Student: The target is a Roadblock/LC7 domain-containing protein from unclassified Actinomycetota.

Target sequence: MNRRPVIVAIEEDADGDDVRVTITLDWEGRRHYGTAVGSAERSHRPRVAAEAALEAVERVGGNLQAELMAVATAEIGEARVALAQVRLGEDGEVLVGTALLADADPSLAAVRAVMAALNRRLGRVL

Starting minibinder: SSSSKKKKAKKKIEKLKEKLAELLNENIKKIRKNGKLSEEDEEKFEDLLTEFANAVFKFLDLLQ

Tutor: All the structures here are computed, and every effect on binding is judged from those predictions rather than measured.

Student: Would you rate the binder mutations D47E/N54I as positive, negative or null for affinity?

Tutor: Positive, by prediction, so both are carried into the parent, our best design so far. On the binder's second helix, Asn54 only grazes the target's Val96, whereas Ile54 packs against it. A branched hydrocarbon plausibly suits valine better than a polar amide does. Asp47's faint contact with the target's Arg120 disappears with Glu47. This round alone cannot divide the credit.

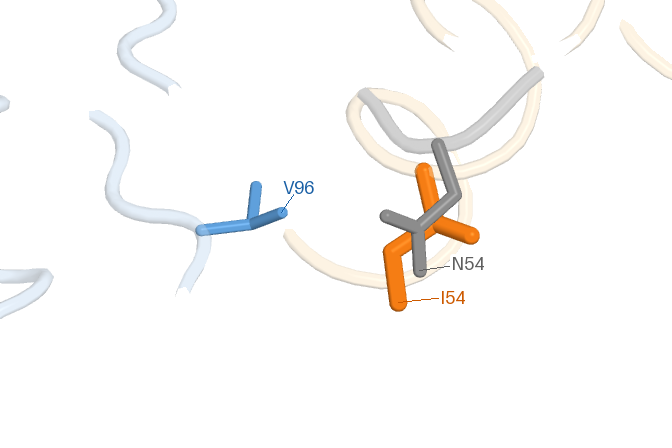
N54I beside the target's Val96, with the old side chain gray, the new one orange and target residues blue. Here and below, any dashes link polar atoms that lie close in one sampled model; some don't hold up in repeat predictions, and the text doesn't count them.

Student: With L20F/F52Y, would the binder hold the target more firmly?

Tutor: No, far less firmly, the prediction says, and the parent stays. Leu20 on the first helix and Phe52 on the second both rest against the target's Ile76, with Phe52 also reaching Ala74. The variant has no reliable bound arrangement to inspect. Added bulk and a hydroxyl may be hard to fit around that nonpolar spot.

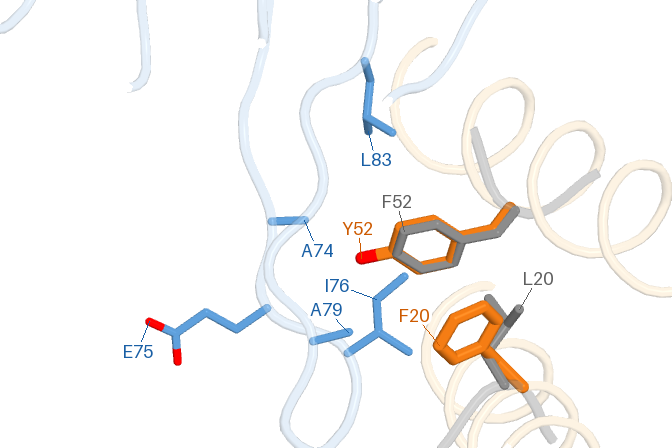
F52Y and L20F with the target's Ala74, Glu75, Ile76, Ala79 and Leu83.

Student: Does D41E/E47D make it a weaker binder?

Tutor: No, predicted binding is about unchanged, so we keep the parent. Both swaps are on the second helix and preserve the negative charge, and neither position holds a lasting target contact before or after. Restoring Asp47 at no evident cost hints that position 54 mattered more in round one.

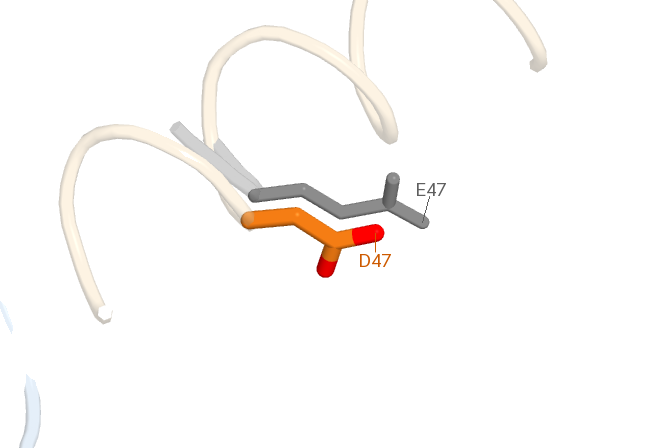
E47D, with no target residue near enough to draw.

Student: Is binding gained or reduced with E42K?

Tutor: Neither; it is computed to be much the same, and the mutation is not kept. This second-helix position engages the target as neither glutamate nor lysine, which probably explains why even a charge reversal passes unnoticed.

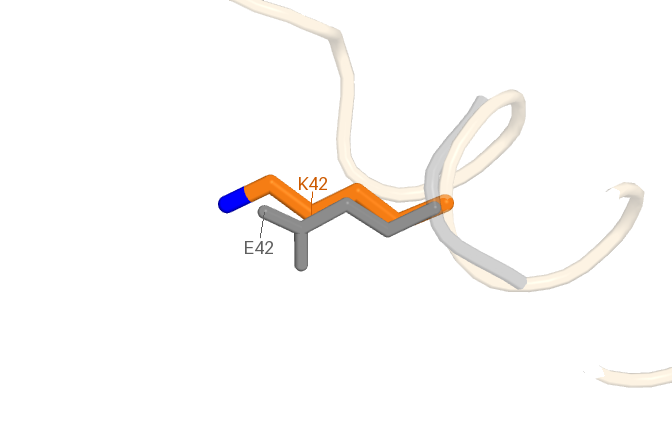
E42K, with no target residue within drawing range.

Student: Is complex formation favoured or disfavoured by I54N?

Tutor: Disfavoured in the model, so Ile54 stays. Asparagine gives up the packing on the target's Val96 and merely brushes it. This reversal isolates one half of round one, and supports the idea that a hydrophobic side chain suits that strand residue.

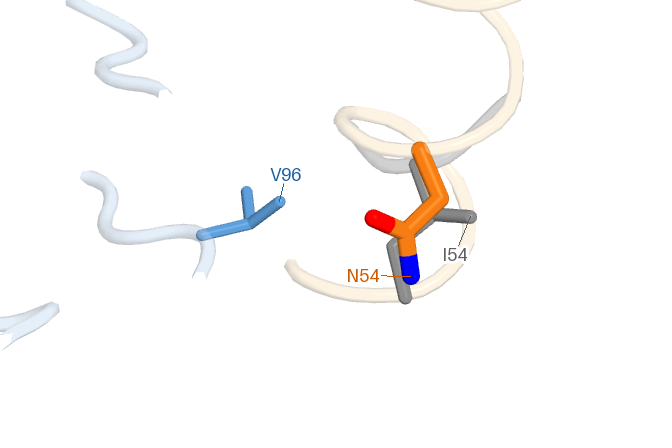
I54N next to the target's Val96.

Student: How would you rate L49M/F57P for affinity?

Tutor: Strongly negative, most likely; no convincing complex is predicted, and the parent stands. On its second helix, Leu49 meets the target's Val81 and Thr98, while Phe57 spreads over Ala70, Leu83, Ala84, Gln85 and Val96. Proline removes that broad ring and lacks the backbone NH a helix uses for hydrogen bonding. It is the likelier culprit, though both changed together.

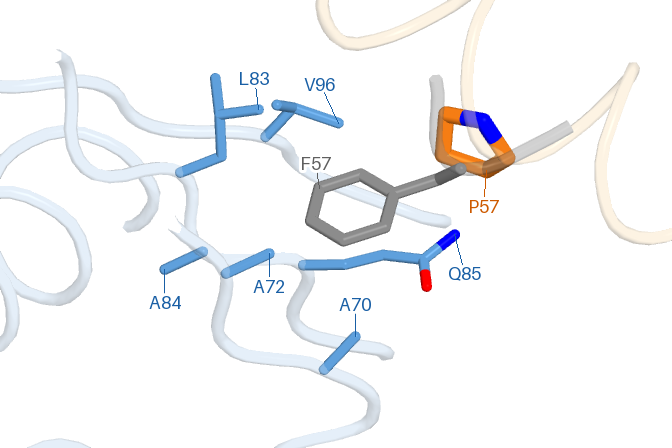
F57P with the target's Ala70, Ala72, Leu83, Ala84, Gln85 and Val96.

Student: Would L49M/A53G give a firmer hold?

Tutor: No, the expected hold is about as firm as before, so neither is adopted. Met49 keeps leucine's contacts with the target's Val81 and Thr98 and adds Ile76. Gly53, lacking alanine's methyl, only skims Leu83 and Val96, while the binder's Phe52 gains Leu83 and its Phe57 gains Ala72. Gains and losses may cancel. Methionine's acceptability here also points to proline in the previous round.

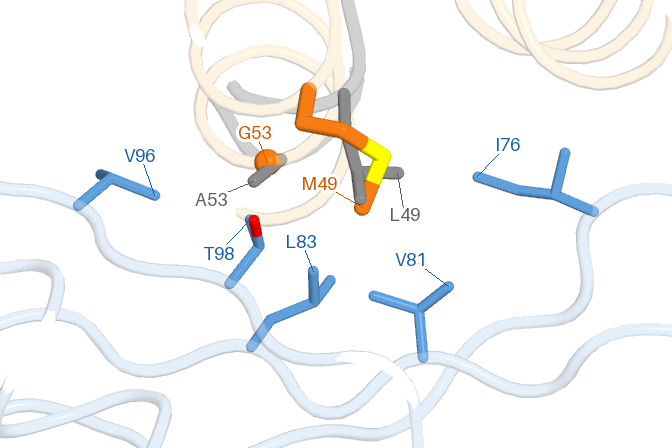
L49M and A53G with the target's Ile76, Val81, Leu83, Val96 and Thr98.

Student: Does F45Y/V56A weaken binding?

Tutor: Yes, it is predicted to be much weaker, with no dependable placement on the target, and both are dropped. On the parent's second helix, Phe45 lightly touches the target's Leu100 and Val56 sits against Leu83. Tyrosine may bring a hydroxyl into greasy surroundings, and alanine may leave a gap. We cannot tell which matters more.

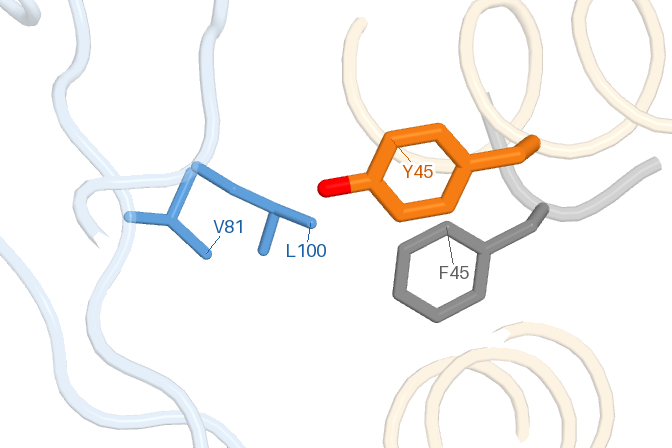
F45Y near the target's Val81 and Leu100.

Student: Is binding gained or reduced with L49K/F52K?

Tutor: Sharply reduced, by prediction, and the parent remains. The model cannot settle on a complex. Leu49 and Phe52 normally cover the target's Val81, Thr98, Ala74 and Ile76. Two lysines would have to shed water against this mostly nonpolar surface, which is probably too costly.

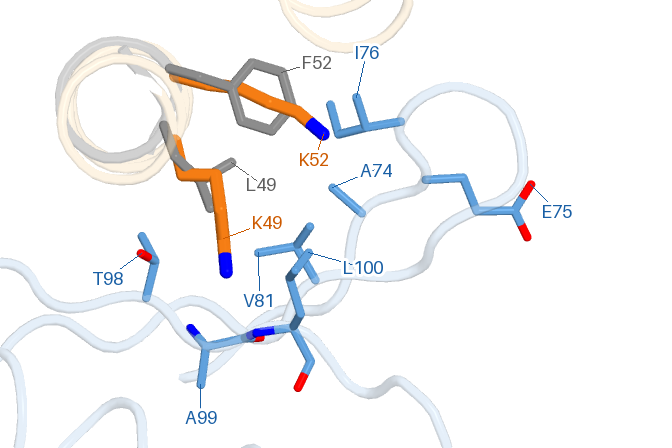
L49K and F52K laid onto the parent's pose, with target residues including Ala74, Ile76, Val81 and Thr98.

Student: Does K17E/A21S favour or disfavour complex formation?

Tutor: It heavily disfavours it in the prediction, leaving no trustworthy pose, so neither is kept. On the first helix, Lys17 lies against the target's Ile76, presumably using its hydrocarbon stem, and Ala21 just grazes Ile76 and Gly77. Glutamate shortens that stem and brings negative charge near the target's Glu75, while serine adds polarity. Either could contribute.

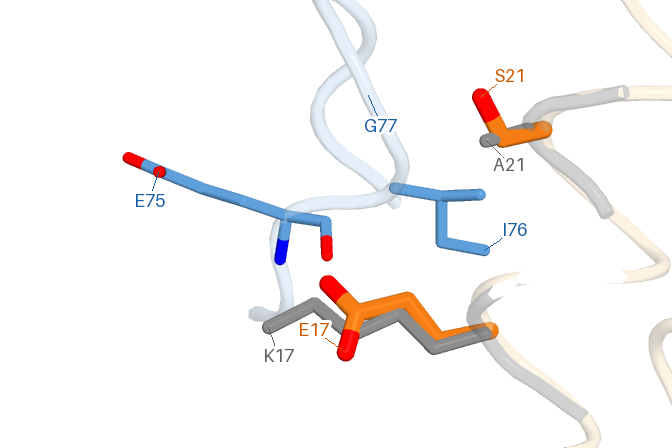
K17E and A21S with the target's Glu75, Ile76 and Gly77.

Student: Is L49E/F57D positive, negative or null for affinity?

Tutor: Very negative, most likely, with no credible complex predicted. The parent is unchanged. Carboxylates replace the leucine over the target's Val81 and Thr98 and the ring over Leu83 and its neighbours. Since positive charges also fared badly on this helix face, I infer that it needs hydrophobic side chains.

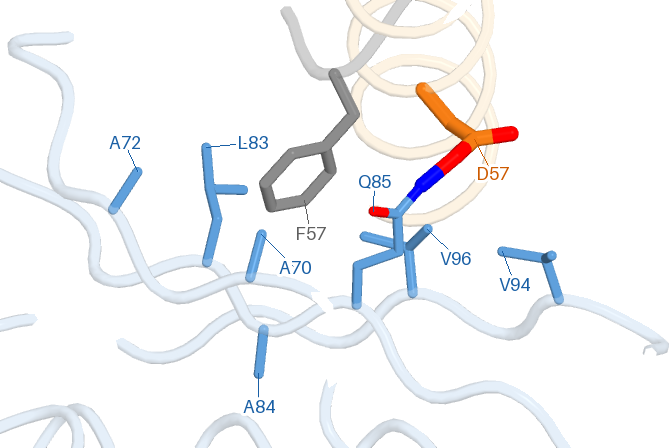
F57D with target residues including Ala70, Leu83, Gln85 and Val96.

Student: Would the binder grip more firmly with L20Y?

Tutor: No, less firmly in the model, so Leu20 stays. Tyr20 still packs against the target's Ile76, but the binder's Leu49 loses its contact with Val81. The larger ring may shift how the helices sit, which would also fit round two, where Phe20 was involved.

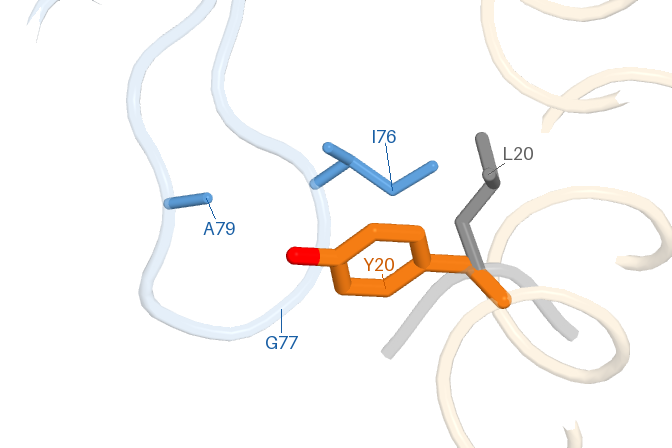
L20Y with the target's Ile76, Gly77 and Ala79.

Student: Does K17E/L24F make it a weaker binder?

Tutor: Yes, far weaker by prediction, and both are discarded. No reliable pose emerges. In the parent, Lys17 rests on the target's Ile76, and Leu24, further along the first helix, brushes Ile76 and Ala79. Glu17 has now appeared in two large setbacks, which makes it suspect, but phenylalanine could also crowd this site.

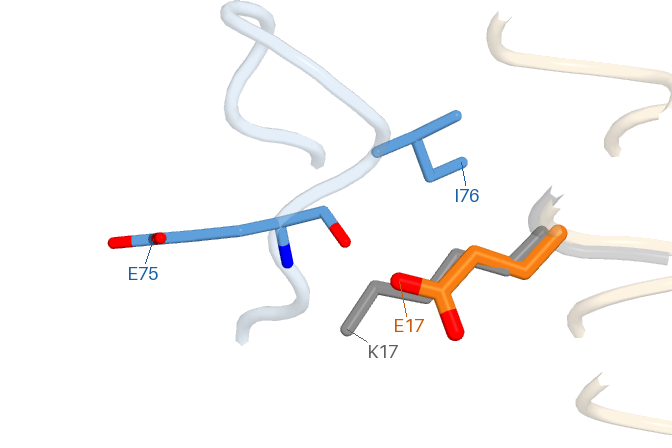
K17E beside the target's Glu75 and Ile76.

Student: Is binding gained or reduced with K6R/I28M?

Tutor: Gained, according to the prediction, and this becomes the parent. Arginine keeps the positive charge and methionine is a more flexible hydrophobe. Neither first-helix position touches the target consistently before or after, so the contacts do not explain the gain.

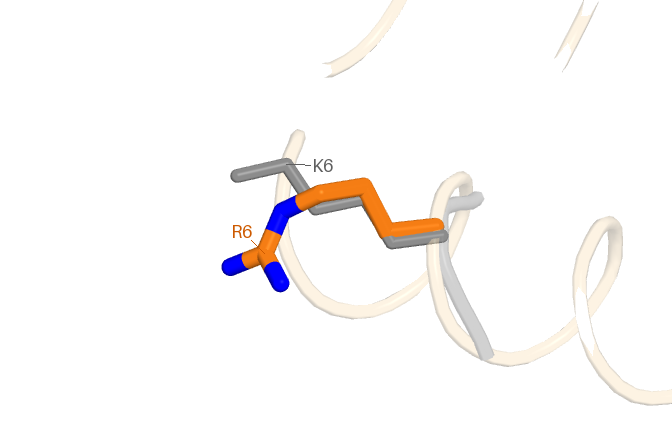
K6R, with no target residue close enough to show.

Student: Is complex formation favoured or disfavoured by L24I/F57N?

Tutor: Strongly disfavoured in the model, which finds no believable complex, so the parent holds. Leu24 has only a light touch on the target's Ile76 and Ala79, whereas Phe57 covers the strand surface around Leu83. A small amide seems unlikely to replace that ring, although no substitution at 57 has been tried alone.

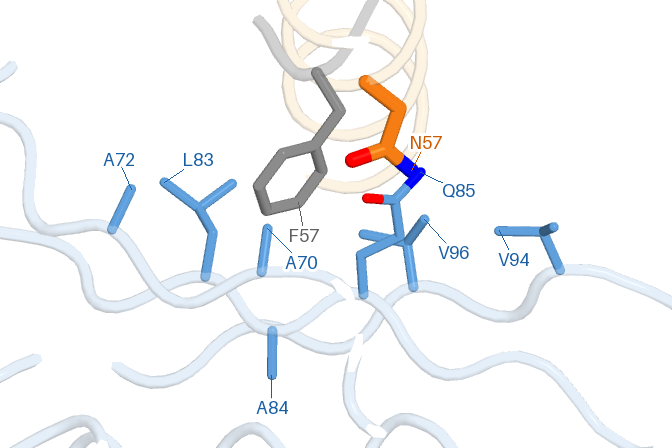
F57N with target residues including Ala70, Leu83, Gln85 and Val96.

Student: How do you rate L48P/T50V for affinity?

Tutor: Positive, the prediction suggests, and both are carried forward. Position 48 has no stable target contact either way. Val50 brushes the target's Val96 and Thr98 as threonine did, but no longer Arg120. The new contacts are on the first helix: Leu24 now packs against the target's Ile76 and Ala79, and Asn25 hydrogen-bonds to the backbone of Glu78. Proline might bend the second helix and reseat the binder, or valine might suit the strands better; the two are not separated.

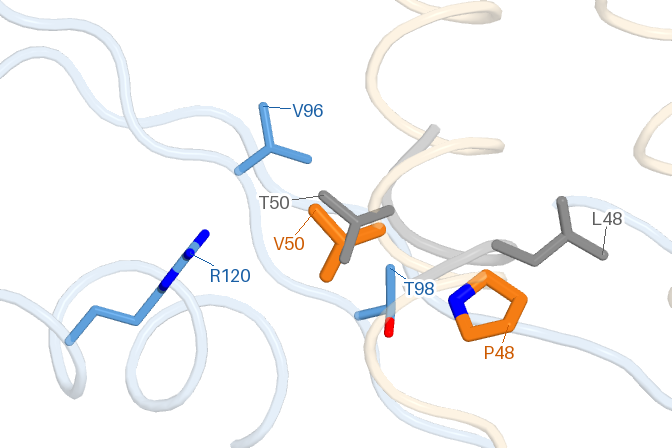
T50V and L48P with the target's Val96, Thr98 and Arg120.

Student: Would L24I make the binder hold on more firmly?

Tutor: Yes, more firmly by prediction, giving a new parent. Ile24 keeps leucine's contacts with the target's Ile76 and Ala79 and adds Leu100. The binder's Ile31 also reaches Leu100, and its loop residue Gly35 forms a backbone hydrogen bond with Ala102.

There are apparent costs. The binder's Lys17 loses a hydrogen bond to the backbone of Glu75, Asn25 loses its bond and packing with Glu78, and Lys36 approaches the target's like-charged Arg112. Isoleucine's earlier branching may seat the binder better toward Leu100. This also points to Asn57 as the trouble in round fifteen, though the parent differed then.

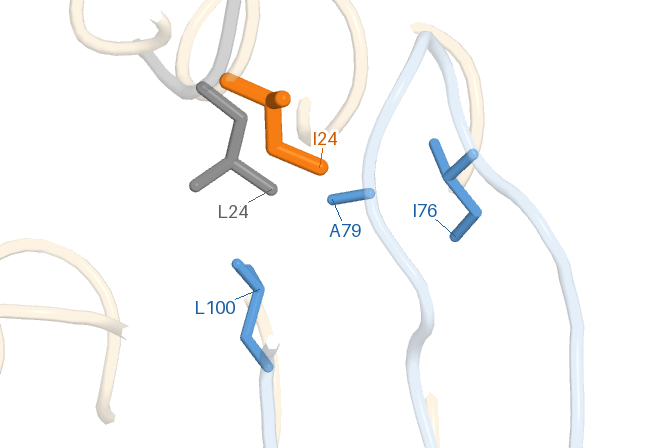
L24I with the target's Ile76, Ala79 and Leu100.

Student: Does K17A weaken binding?

Tutor: Yes, modelled binding is weaker, so Lys17 is retained. Lysine packs against the target's Ile76, which alanine scarcely reaches. A long side chain seems useful here, consistent with both Glu17 variants, though length and charge have not been tested separately.

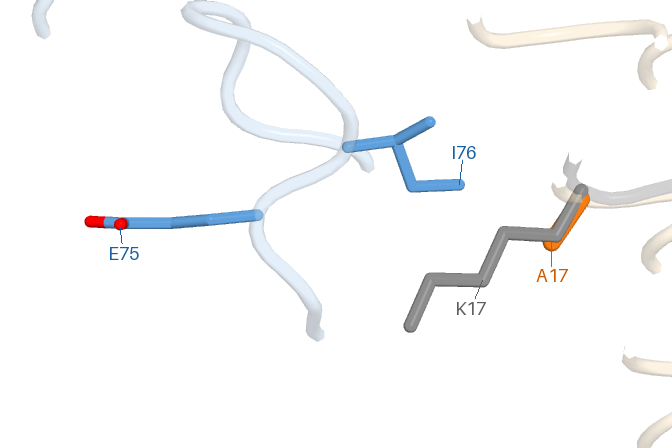
K17A beside the target's Glu75 and Ile76.

Student: Which design is best overall?

Tutor: The one from round seventeen, carrying K6R/L24I/I28M/D47E/L48P/T50V/N54I. It is predicted to bind far better than the start, with a confidently modelled interface.

Final sequence: SSSSKRKKAKKKIEKLKEKLAELINENMKKIRKNGKLSEEDEEKFEEPLVEFAIAVFKFLDLLQ

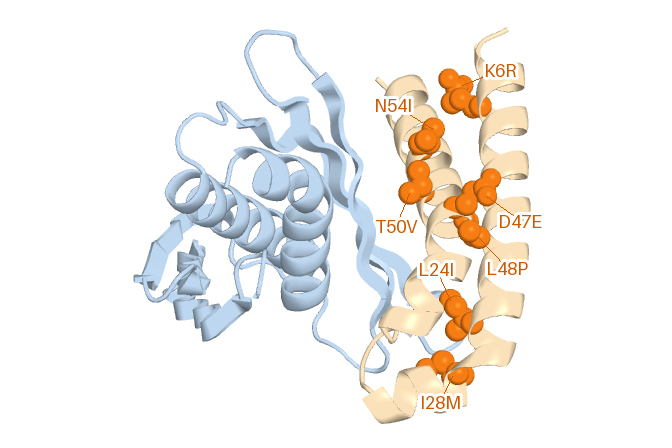
The final complex, with the target pale blue, the binder pale orange and side chains differing from the start as orange spheres.

Student: What does this target want from a binder?

Tutor: The predictions favour hydrophobic cover for its strands. On the binder's second helix, that means a broad ring at 57 over the target's Ala70, Leu83, Ala84 and Gln85, with Phe52, Ala53 and Val56 also gathered on Leu83. Position 49 takes leucine or apparently methionine; Leu49 ends up on Thr98 and Leu100, with Phe45 also on Leu100. Isoleucine beats asparagine at 54, although its Val96 contact is not among the final design's main ones.

On the first helix, they favour long Lys17, aliphatic Leu20 and branched Ile24 around the target's Ile76. At the edge, the binder's Met28 packs on Glu78 and Arg32 forms a salt bridge with it. Ile31 and Leu37 cover Leu100, and the binder's loop makes backbone hydrogen bonds to Leu100 and Ala102. These edge contacts were not tested individually.

The predictions argue against an aromatic ring at 20 and alanine at 17. From paired mutations, they also warn against glutamate at 17, charges at 49 or 52, and proline or small polar residues at 57.